# Fitting a minibinder to an arginine-rich site on a nucleotidase

Arginine poses a double chemical problem: its tip is positively charged, while its stem is hydrocarbon. This site on a nucleotidase from Actinomycetota sets several arginines among acidic residues, leucines and exposed backbone, so the 83-residue minibinder faces polar and oily surface side by side. All structures and binding effects described here are computed predictions, not experimental findings.

Target sequence: MKIGLDLDGVLCDLGPGVSARIAERFGLATHPATWRSYDLRRLDLGLPEDRFGAFLDEIFADSDLYGEAPVTCGAVSGVAQLRAAGHTVVGITARHAHLADVTTRWLAARGLALDSVHHTQVGTKAQVAAALGVEATVEDNPSEAELLAEVCRSYLLDHPYNRDVVLRRARRIHSWDELVGRLCQLRLFA

Starting binder: GDSTRLRVVDPDEASPRTLNEAEHILNEVRKEVKRREGLPASAPVDVEADLRPLGDVWILDIEVTFEKDGRQRVHVFAEIPAN

Each variant is built on the reference, the best design so far, which is initially the starting binder. Residues numbered up to 83 belong to the binder, and all higher numbers to the target.

## p.Val9Ser

Q: Val9, in a binder loop, rests against target Arg168. Where does p.Val9Ser land relative to the reference?

A: Far below it in predicted binding. No reliable pose emerges. A polar hydroxyl may suit the arginine's stem poorly, or may alter the loop.

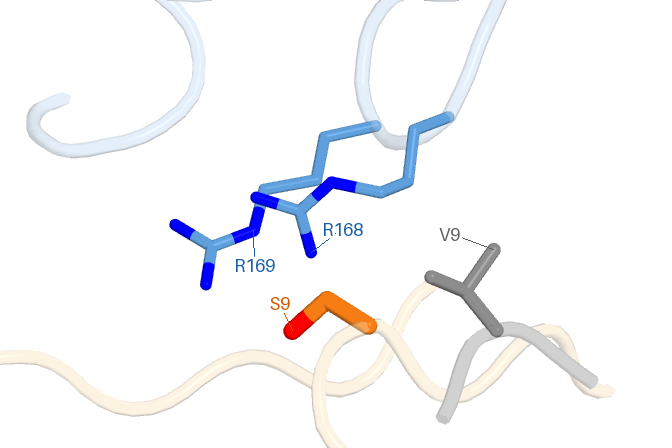
p.Val9Ser near Arg168 and Arg169, with the old side chain gray, the new one orange and target residues blue. The close-ups each come from a single predicted structure, whose polar contacts are dashed; some don't hold up in repeat predictions, and the text doesn't count them.

## p.Val33Met

Q: Val33, in helix 1, has no lasting target contact. Which way does p.Val33Met shift affinity?

A: Sharply downward, the model predicts, and the binder's placement becomes uncertain. Contacts do not explain this, though the longer methionine might disturb the binder's own packing.

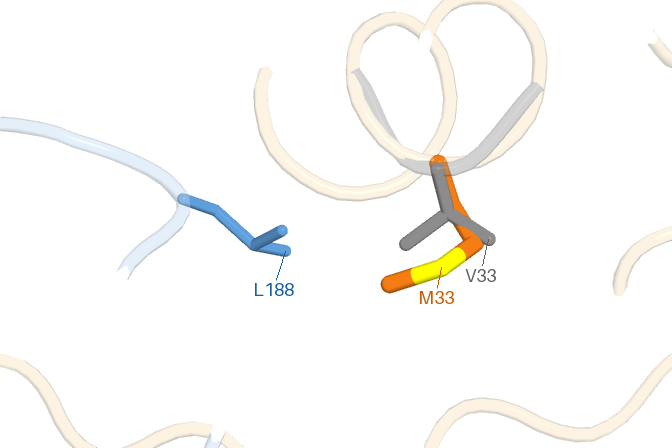
p.Val33Met overlaid on the reference pose, near target Leu188.

## p.Arg7Tyr + p.Ala49Tyr

Q: Arg7 in strand 1 hydrogen-bonds to the backbone of target Leu167 and Arg168, while Ala49 in strand 2 grazes Arg171. Does p.Arg7Tyr + p.Ala49Tyr make the association less stable?

A: Yes, far less stable in the model, with no dependable pose. Lost hydrogen bonds or crowding by either ring could be responsible.

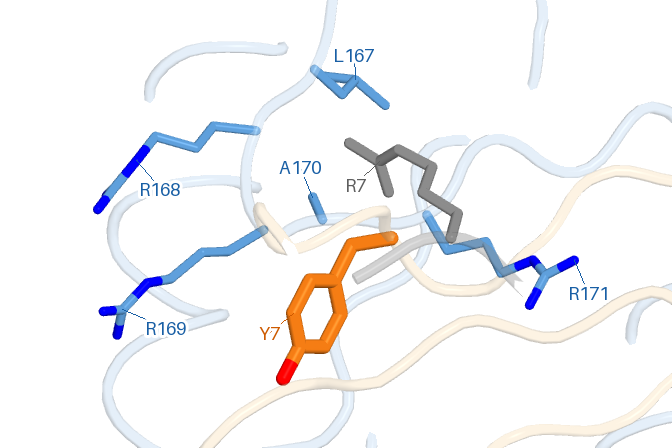
p.Arg7Tyr overlaid on the reference pose, along target Leu167 to Arg171.

## p.Asp50Trp + p.Arg52Glu

Q: In strand 2, Asp50 lies against target Arg171 in a salt bridge, and Arg52 hydrogen-bonds to the backbone of Ala149, Cys152 and Arg169. Is binding diminished by p.Asp50Trp + p.Arg52Glu?

A: Yes, predicted binding is greatly diminished, and no clear complex forms. Tryptophan cannot keep the salt bridge, and glutamate cannot donate hydrogen bonds to backbone carbonyls, so both may contribute.

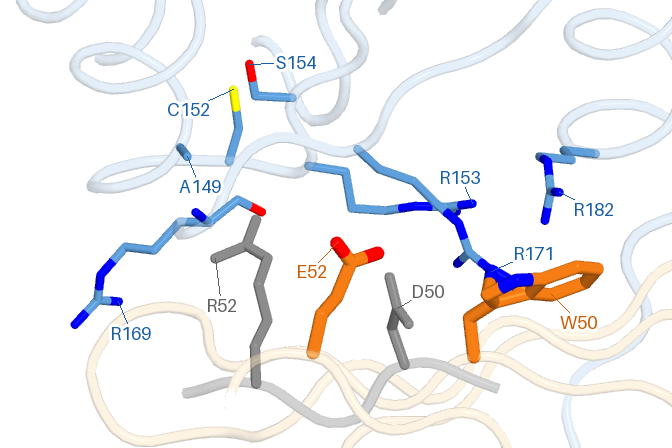
p.Asp50Trp and p.Arg52Glu with target Ala149, Cys152, Arg169 and Arg171.

## p.Val29Leu + p.Val76Tyr

Q: Val29 in helix 1 meets target Phe189, and Val76 in strand 4 meets Leu188. Is binding lower or higher after p.Val29Leu + p.Val76Tyr?

A: Much lower, as computed, with the arrangement unresolved. Both swaps add bulk, suggesting that at least one position lacks room.

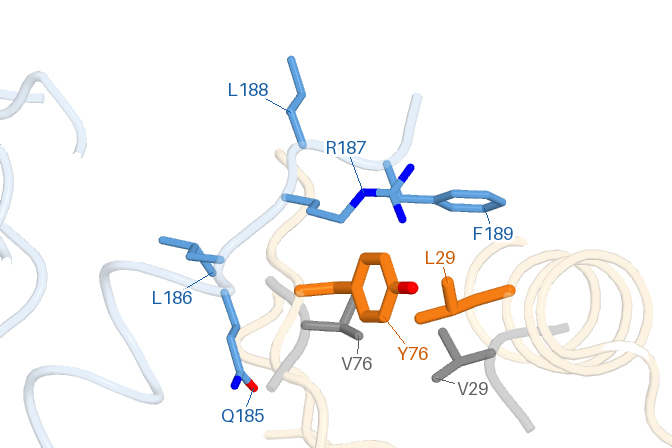
p.Val29Leu and p.Val76Tyr beside target Gln185 to Phe189.

## p.Glu28Phe + p.Asp61Tyr

Q: Glu28 in helix 1 leans on target Phe189. Asp61 in strand 3 hydrogen-bonds to Tyr155, shares a backbone hydrogen bond with Arg171 and pairs with Arg182. Does p.Glu28Phe + p.Asp61Tyr leave affinity intact?

A: No, expected affinity drops steeply, and no pose can be trusted. Losing the aspartate's polar network is a plausible cause, although neither swap is isolated.

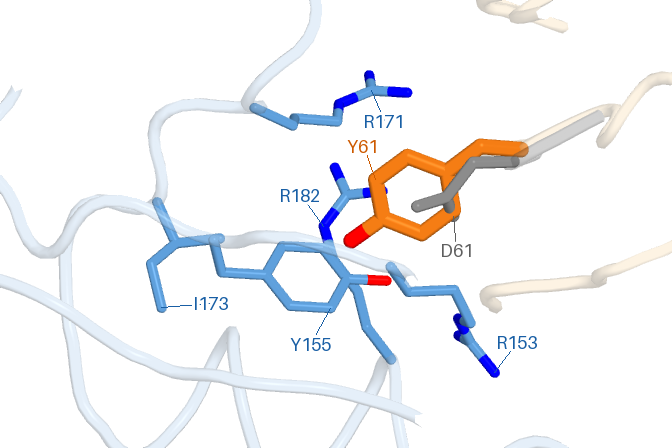
p.Asp61Tyr overlaid on the reference pose, near target Tyr155, Arg171 and Arg182.

## p.Arg36Gln + p.Arg52Gln

Q: Arg36 in helix 1 brushes target Arg187 and Leu188, while Arg52 bonds to the target backbone. Where does p.Arg36Gln + p.Arg52Gln land relative to the reference?

A: Below it in the predictions. Gln36 still brushes Leu188, but Gln52 loses the hydrogen bonds and only skims Arg169. Glutamine may be too short to span those carbonyls.

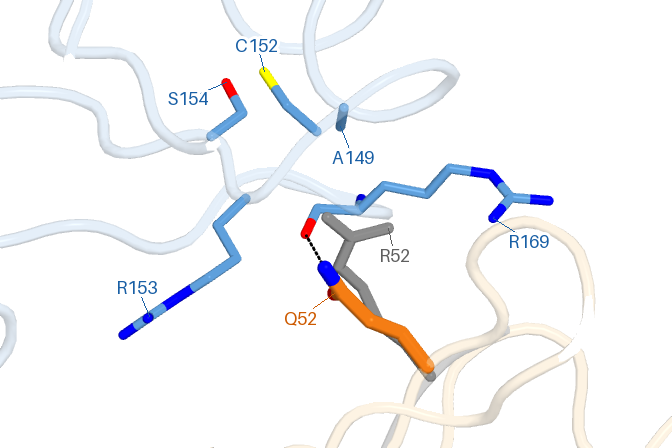
p.Arg52Gln with target Ala149, Cys152 and Arg169.

## p.Arg7Ile + p.Asp50Leu

Q: Arg7 bonds to the backbone of target Leu167 and Arg168, and Asp50 pairs with Arg171. In which direction does p.Arg7Ile + p.Asp50Leu move affinity?

A: Predicted affinity falls a long way, leaving no settled pose. Hydrocarbon side chains can reproduce neither polar interaction, which probably explains the loss.

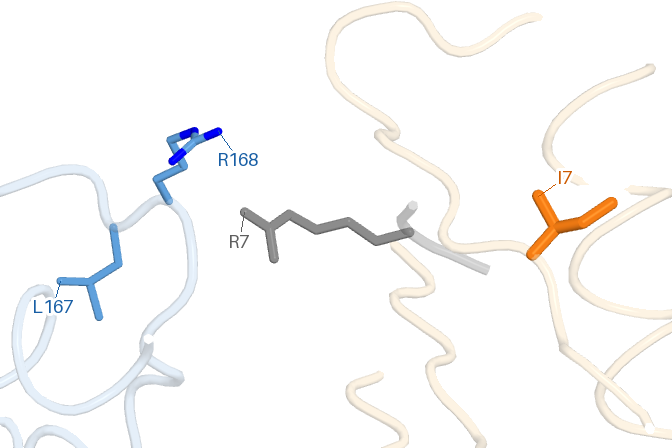
p.Arg7Ile overlaid on the reference pose, beside target Leu167 and Arg168.

## p.Phe77Glu

Q: Phe77 in strand 4 lies against target Arg153. Does p.Phe77Glu destabilize the association?

A: Yes, severely in the model, which cannot place the binder reliably. Although glutamate offers the opposite charge, this arginine appears to prefer a broad ring against it.

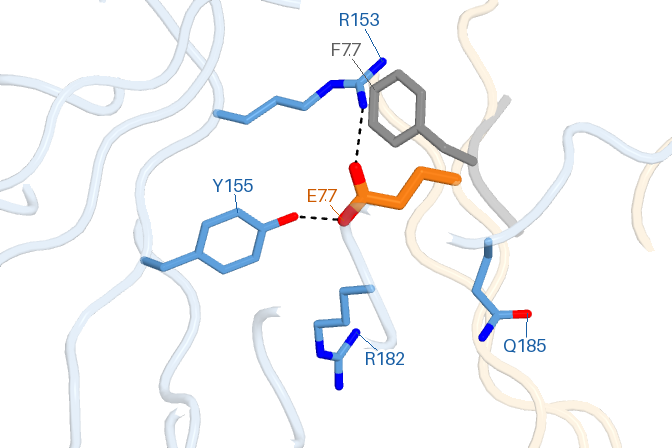
p.Phe77Glu among target Arg153, Tyr155, Arg182 and Gln185.

## p.Glu37Phe

Q: Glu37 in helix 1 makes no consistent target contact. Is binding diminished in the p.Glu37Phe variant?

A: No, predicted binding is enhanced, and this becomes the reference. Phe37 settles against target Leu186. Binder His75 gains a backbone-to-backbone hydrogen bond with that leucine and Phe77 reaches Gln185, while Asp61 loses its backbone bond with Arg171. Covering the leucine may steady this target loop against strand 4.

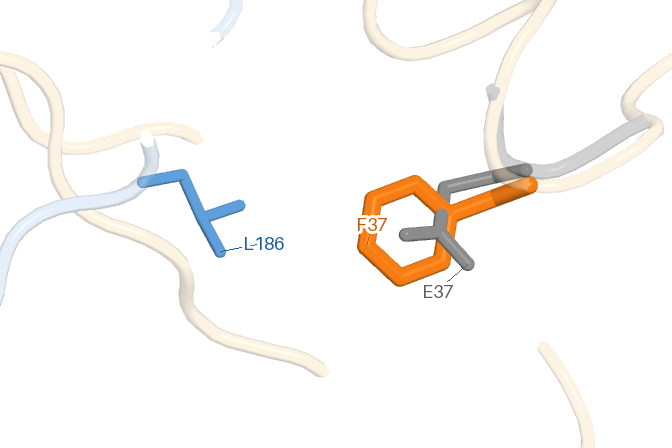
p.Glu37Phe beside target Leu186.

## p.Arg52Glu

Q: Arg52 still bonds to the backbone of target Ala149, Cys152 and Arg169. Is binding lower or higher after p.Arg52Glu alone?

A: Far lower by prediction, without a credible pose. Carbonyl oxygens favor a positive hydrogen-bond donor, which would also account for the earlier glutamine result.

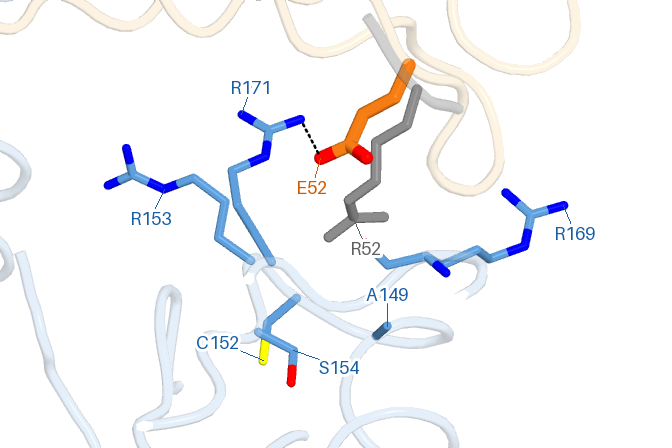
p.Arg52Glu near target Ala149, Cys152, Arg169 and Arg171.

## p.Asp10Gly + p.Phe77Asn

Q: Loop residue Asp10 forms salt bridges with target Arg168 and Arg169, and Phe77 covers Arg153 and Gln185. Does affinity remain intact with p.Asp10Gly + p.Phe77Asn?

A: No, computed affinity drops heavily and the complex is poorly defined. Removing either the charge or the ring might be enough.

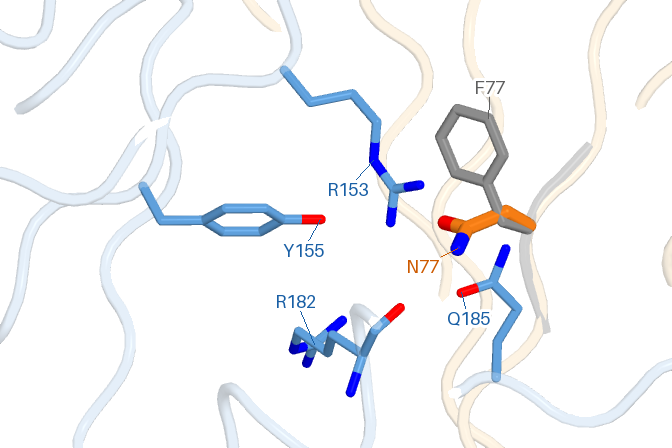
p.Phe77Asn overlaid on the reference pose, near target Arg153 and Gln185.

## p.Leu54Arg + p.Asp61Asn

Q: Leu54 in strand 2 sits against target Val151 and Cys152, while Asp61 engages Tyr155 and Arg182. Where does p.Leu54Arg + p.Asp61Asn rank against the reference?

A: Far below it in modelled binding, with no convincing placement. One swap puts charge into a nonpolar contact and the other removes it from a salt bridge. Either could be costly.

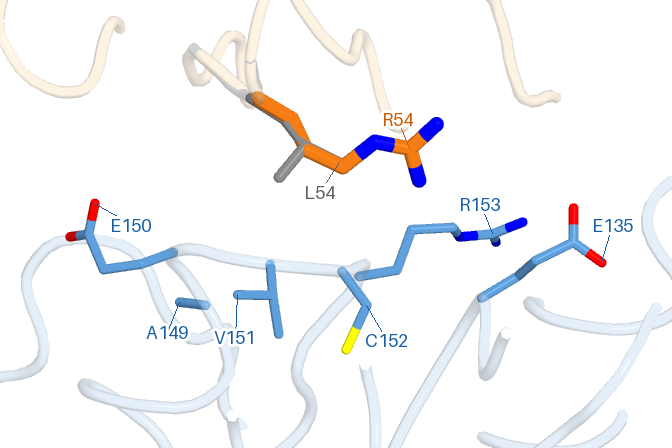
p.Leu54Arg overlaid on the reference pose, near target Val151, Cys152 and Arg153.

## p.Arg7Ala + p.Ile62Gln

Q: Arg7 now bonds to the backbone of target Arg168, and Ile62 in strand 3 has no persistent target contact. Which way does p.Arg7Ala + p.Ile62Gln shift affinity?

A: Strongly downward, as predicted. Ala7 loses regular contact and Gln62 only grazes Arg182, though binder Glu13 gains a salt bridge with Arg169. The cause could be the missing hydrogen bond or a less stable binder sheet.

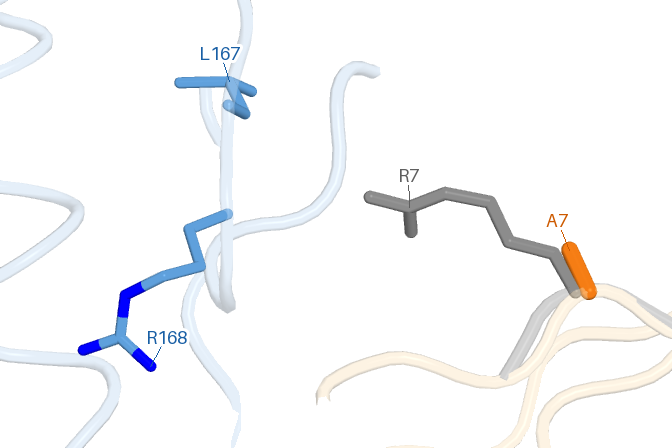
p.Arg7Ala beside target Leu167 and Arg168.

## p.Val9Ala + p.His75Phe

Q: Val9 rests on target Arg168 and Arg169. His75 in strand 4 lies over Gly181 and Arg182 and bonds through its backbone to Leu186. Does p.Val9Ala + p.His75Phe make the association less stable?

A: No, it is predicted to be more stable, and both swaps enter the reference. Phe75 keeps those contacts and adds Glu178, whereas Ala9 just skims Arg168. Elsewhere, Glu13 pairs with Arg169, Arg52 meets Ala149, and Arg73 approaches the like-charged Arg182. The larger ring may cover the target helix better, but its effect is not isolated.

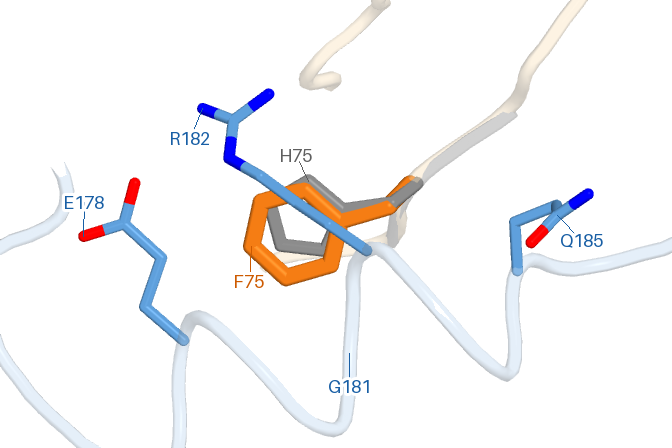
p.His75Phe with target Glu178, Gly181, Arg182 and Gln185.

## p.Ala9Val + p.Thr18Ile

Q: Ala9 skims target Arg168, and Thr18 in helix 1 has no regular target partner. Is binding diminished by p.Ala9Val + p.Thr18Ile?

A: No, computed binding is enhanced, making this the reference. Val9 lightly touches Arg168 and Arg169, and Ile18 finds no steady partner. Asp61 regains its backbone bond with Arg171, while the Glu13 salt bridge and Val29's contact with Phe189 disappear. These contacts do not clearly explain the gain.

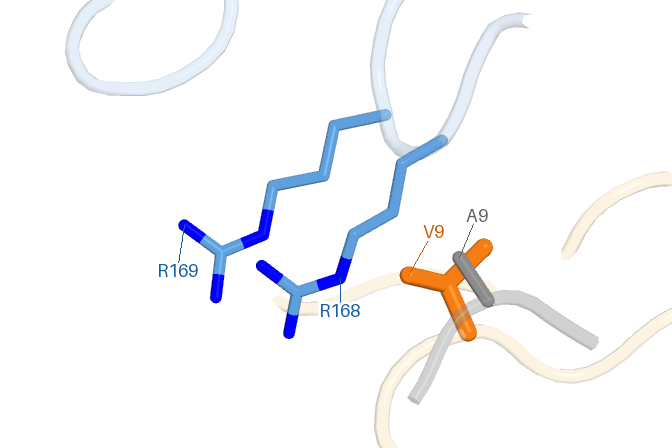
p.Ala9Val beside target Arg168 and Arg169.

## p.Phe75Met

Q: Phe75 covers target Glu178, Gly181 and Arg182, with its backbone bonded to Leu186. Is binding lower or higher after p.Phe75Met?

A: Lower in the model, so the reference stands. Met75 retains Gly181 and Arg182 but loses Glu178 and the backbone bond. Also lost are Val29's packing against Leu188, Asp61's against Tyr155, and Arg73's salt bridge with Glu178. A rigid ring probably seats the strand better than a flexible chain.

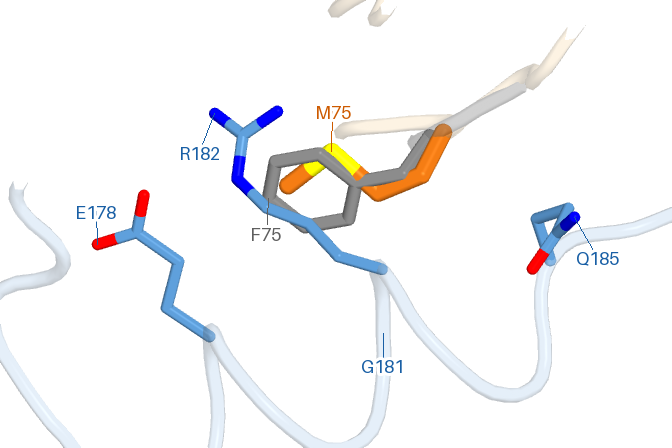
p.Phe75Met with target Glu178, Gly181, Arg182 and Gln185.

## p.Thr18Ile + p.Glu37Phe + p.His75Phe

The best design in the series carries these three swaps, with valine restored at position 9. Its predicted binding is far better than that of the starting binder, and its interface is modelled with confidence.

Final binder: GDSTRLRVVDPDEASPRILNEAEHILNEVRKEVKRRFGLPASAPVDVEADLRPLGDVWILDIEVTFEKDGRQRVFVFAEIPAN

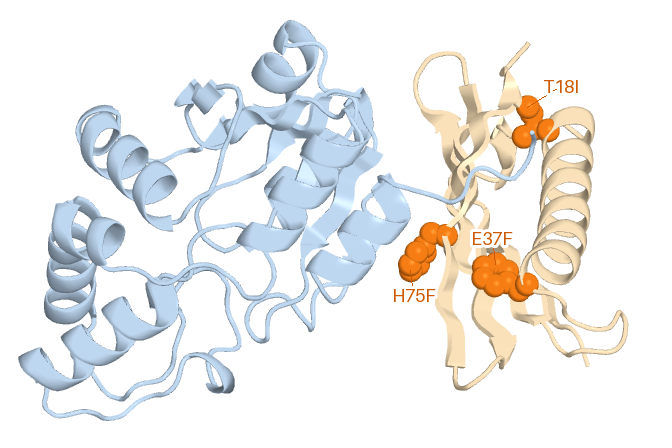
The whole final complex, with the target pale blue, the binder pale orange and side chains that differ from the start as orange spheres.

## What this target wants from a binder

The predictions favor arginine at binder positions 7 and 52 to donate hydrogen bonds to the target backbone. They favor aspartate at 10, 50 and 61 to pair with target Arg168 and Arg169, Arg171, and Arg182, respectively. Of these positions, only 52 is tested alone.

Around this polar network, they favor phenylalanine at 75 over Gly181 and Arg182, and at 77 against Arg153. Phenylalanine also helps at 37, although its Leu186 contact is not among those of the final interface. Aliphatic residues appear to suit the remaining sites: valine at 9, 29, 33 and 76, and leucine at 54.

The clearest things to avoid are glutamate at 52 or 77, serine at 9, and methionine at 33 or, less severely, 75. Paired swaps also argue, less certainly, against removing the aspartates or enlarging Val29 and Val76.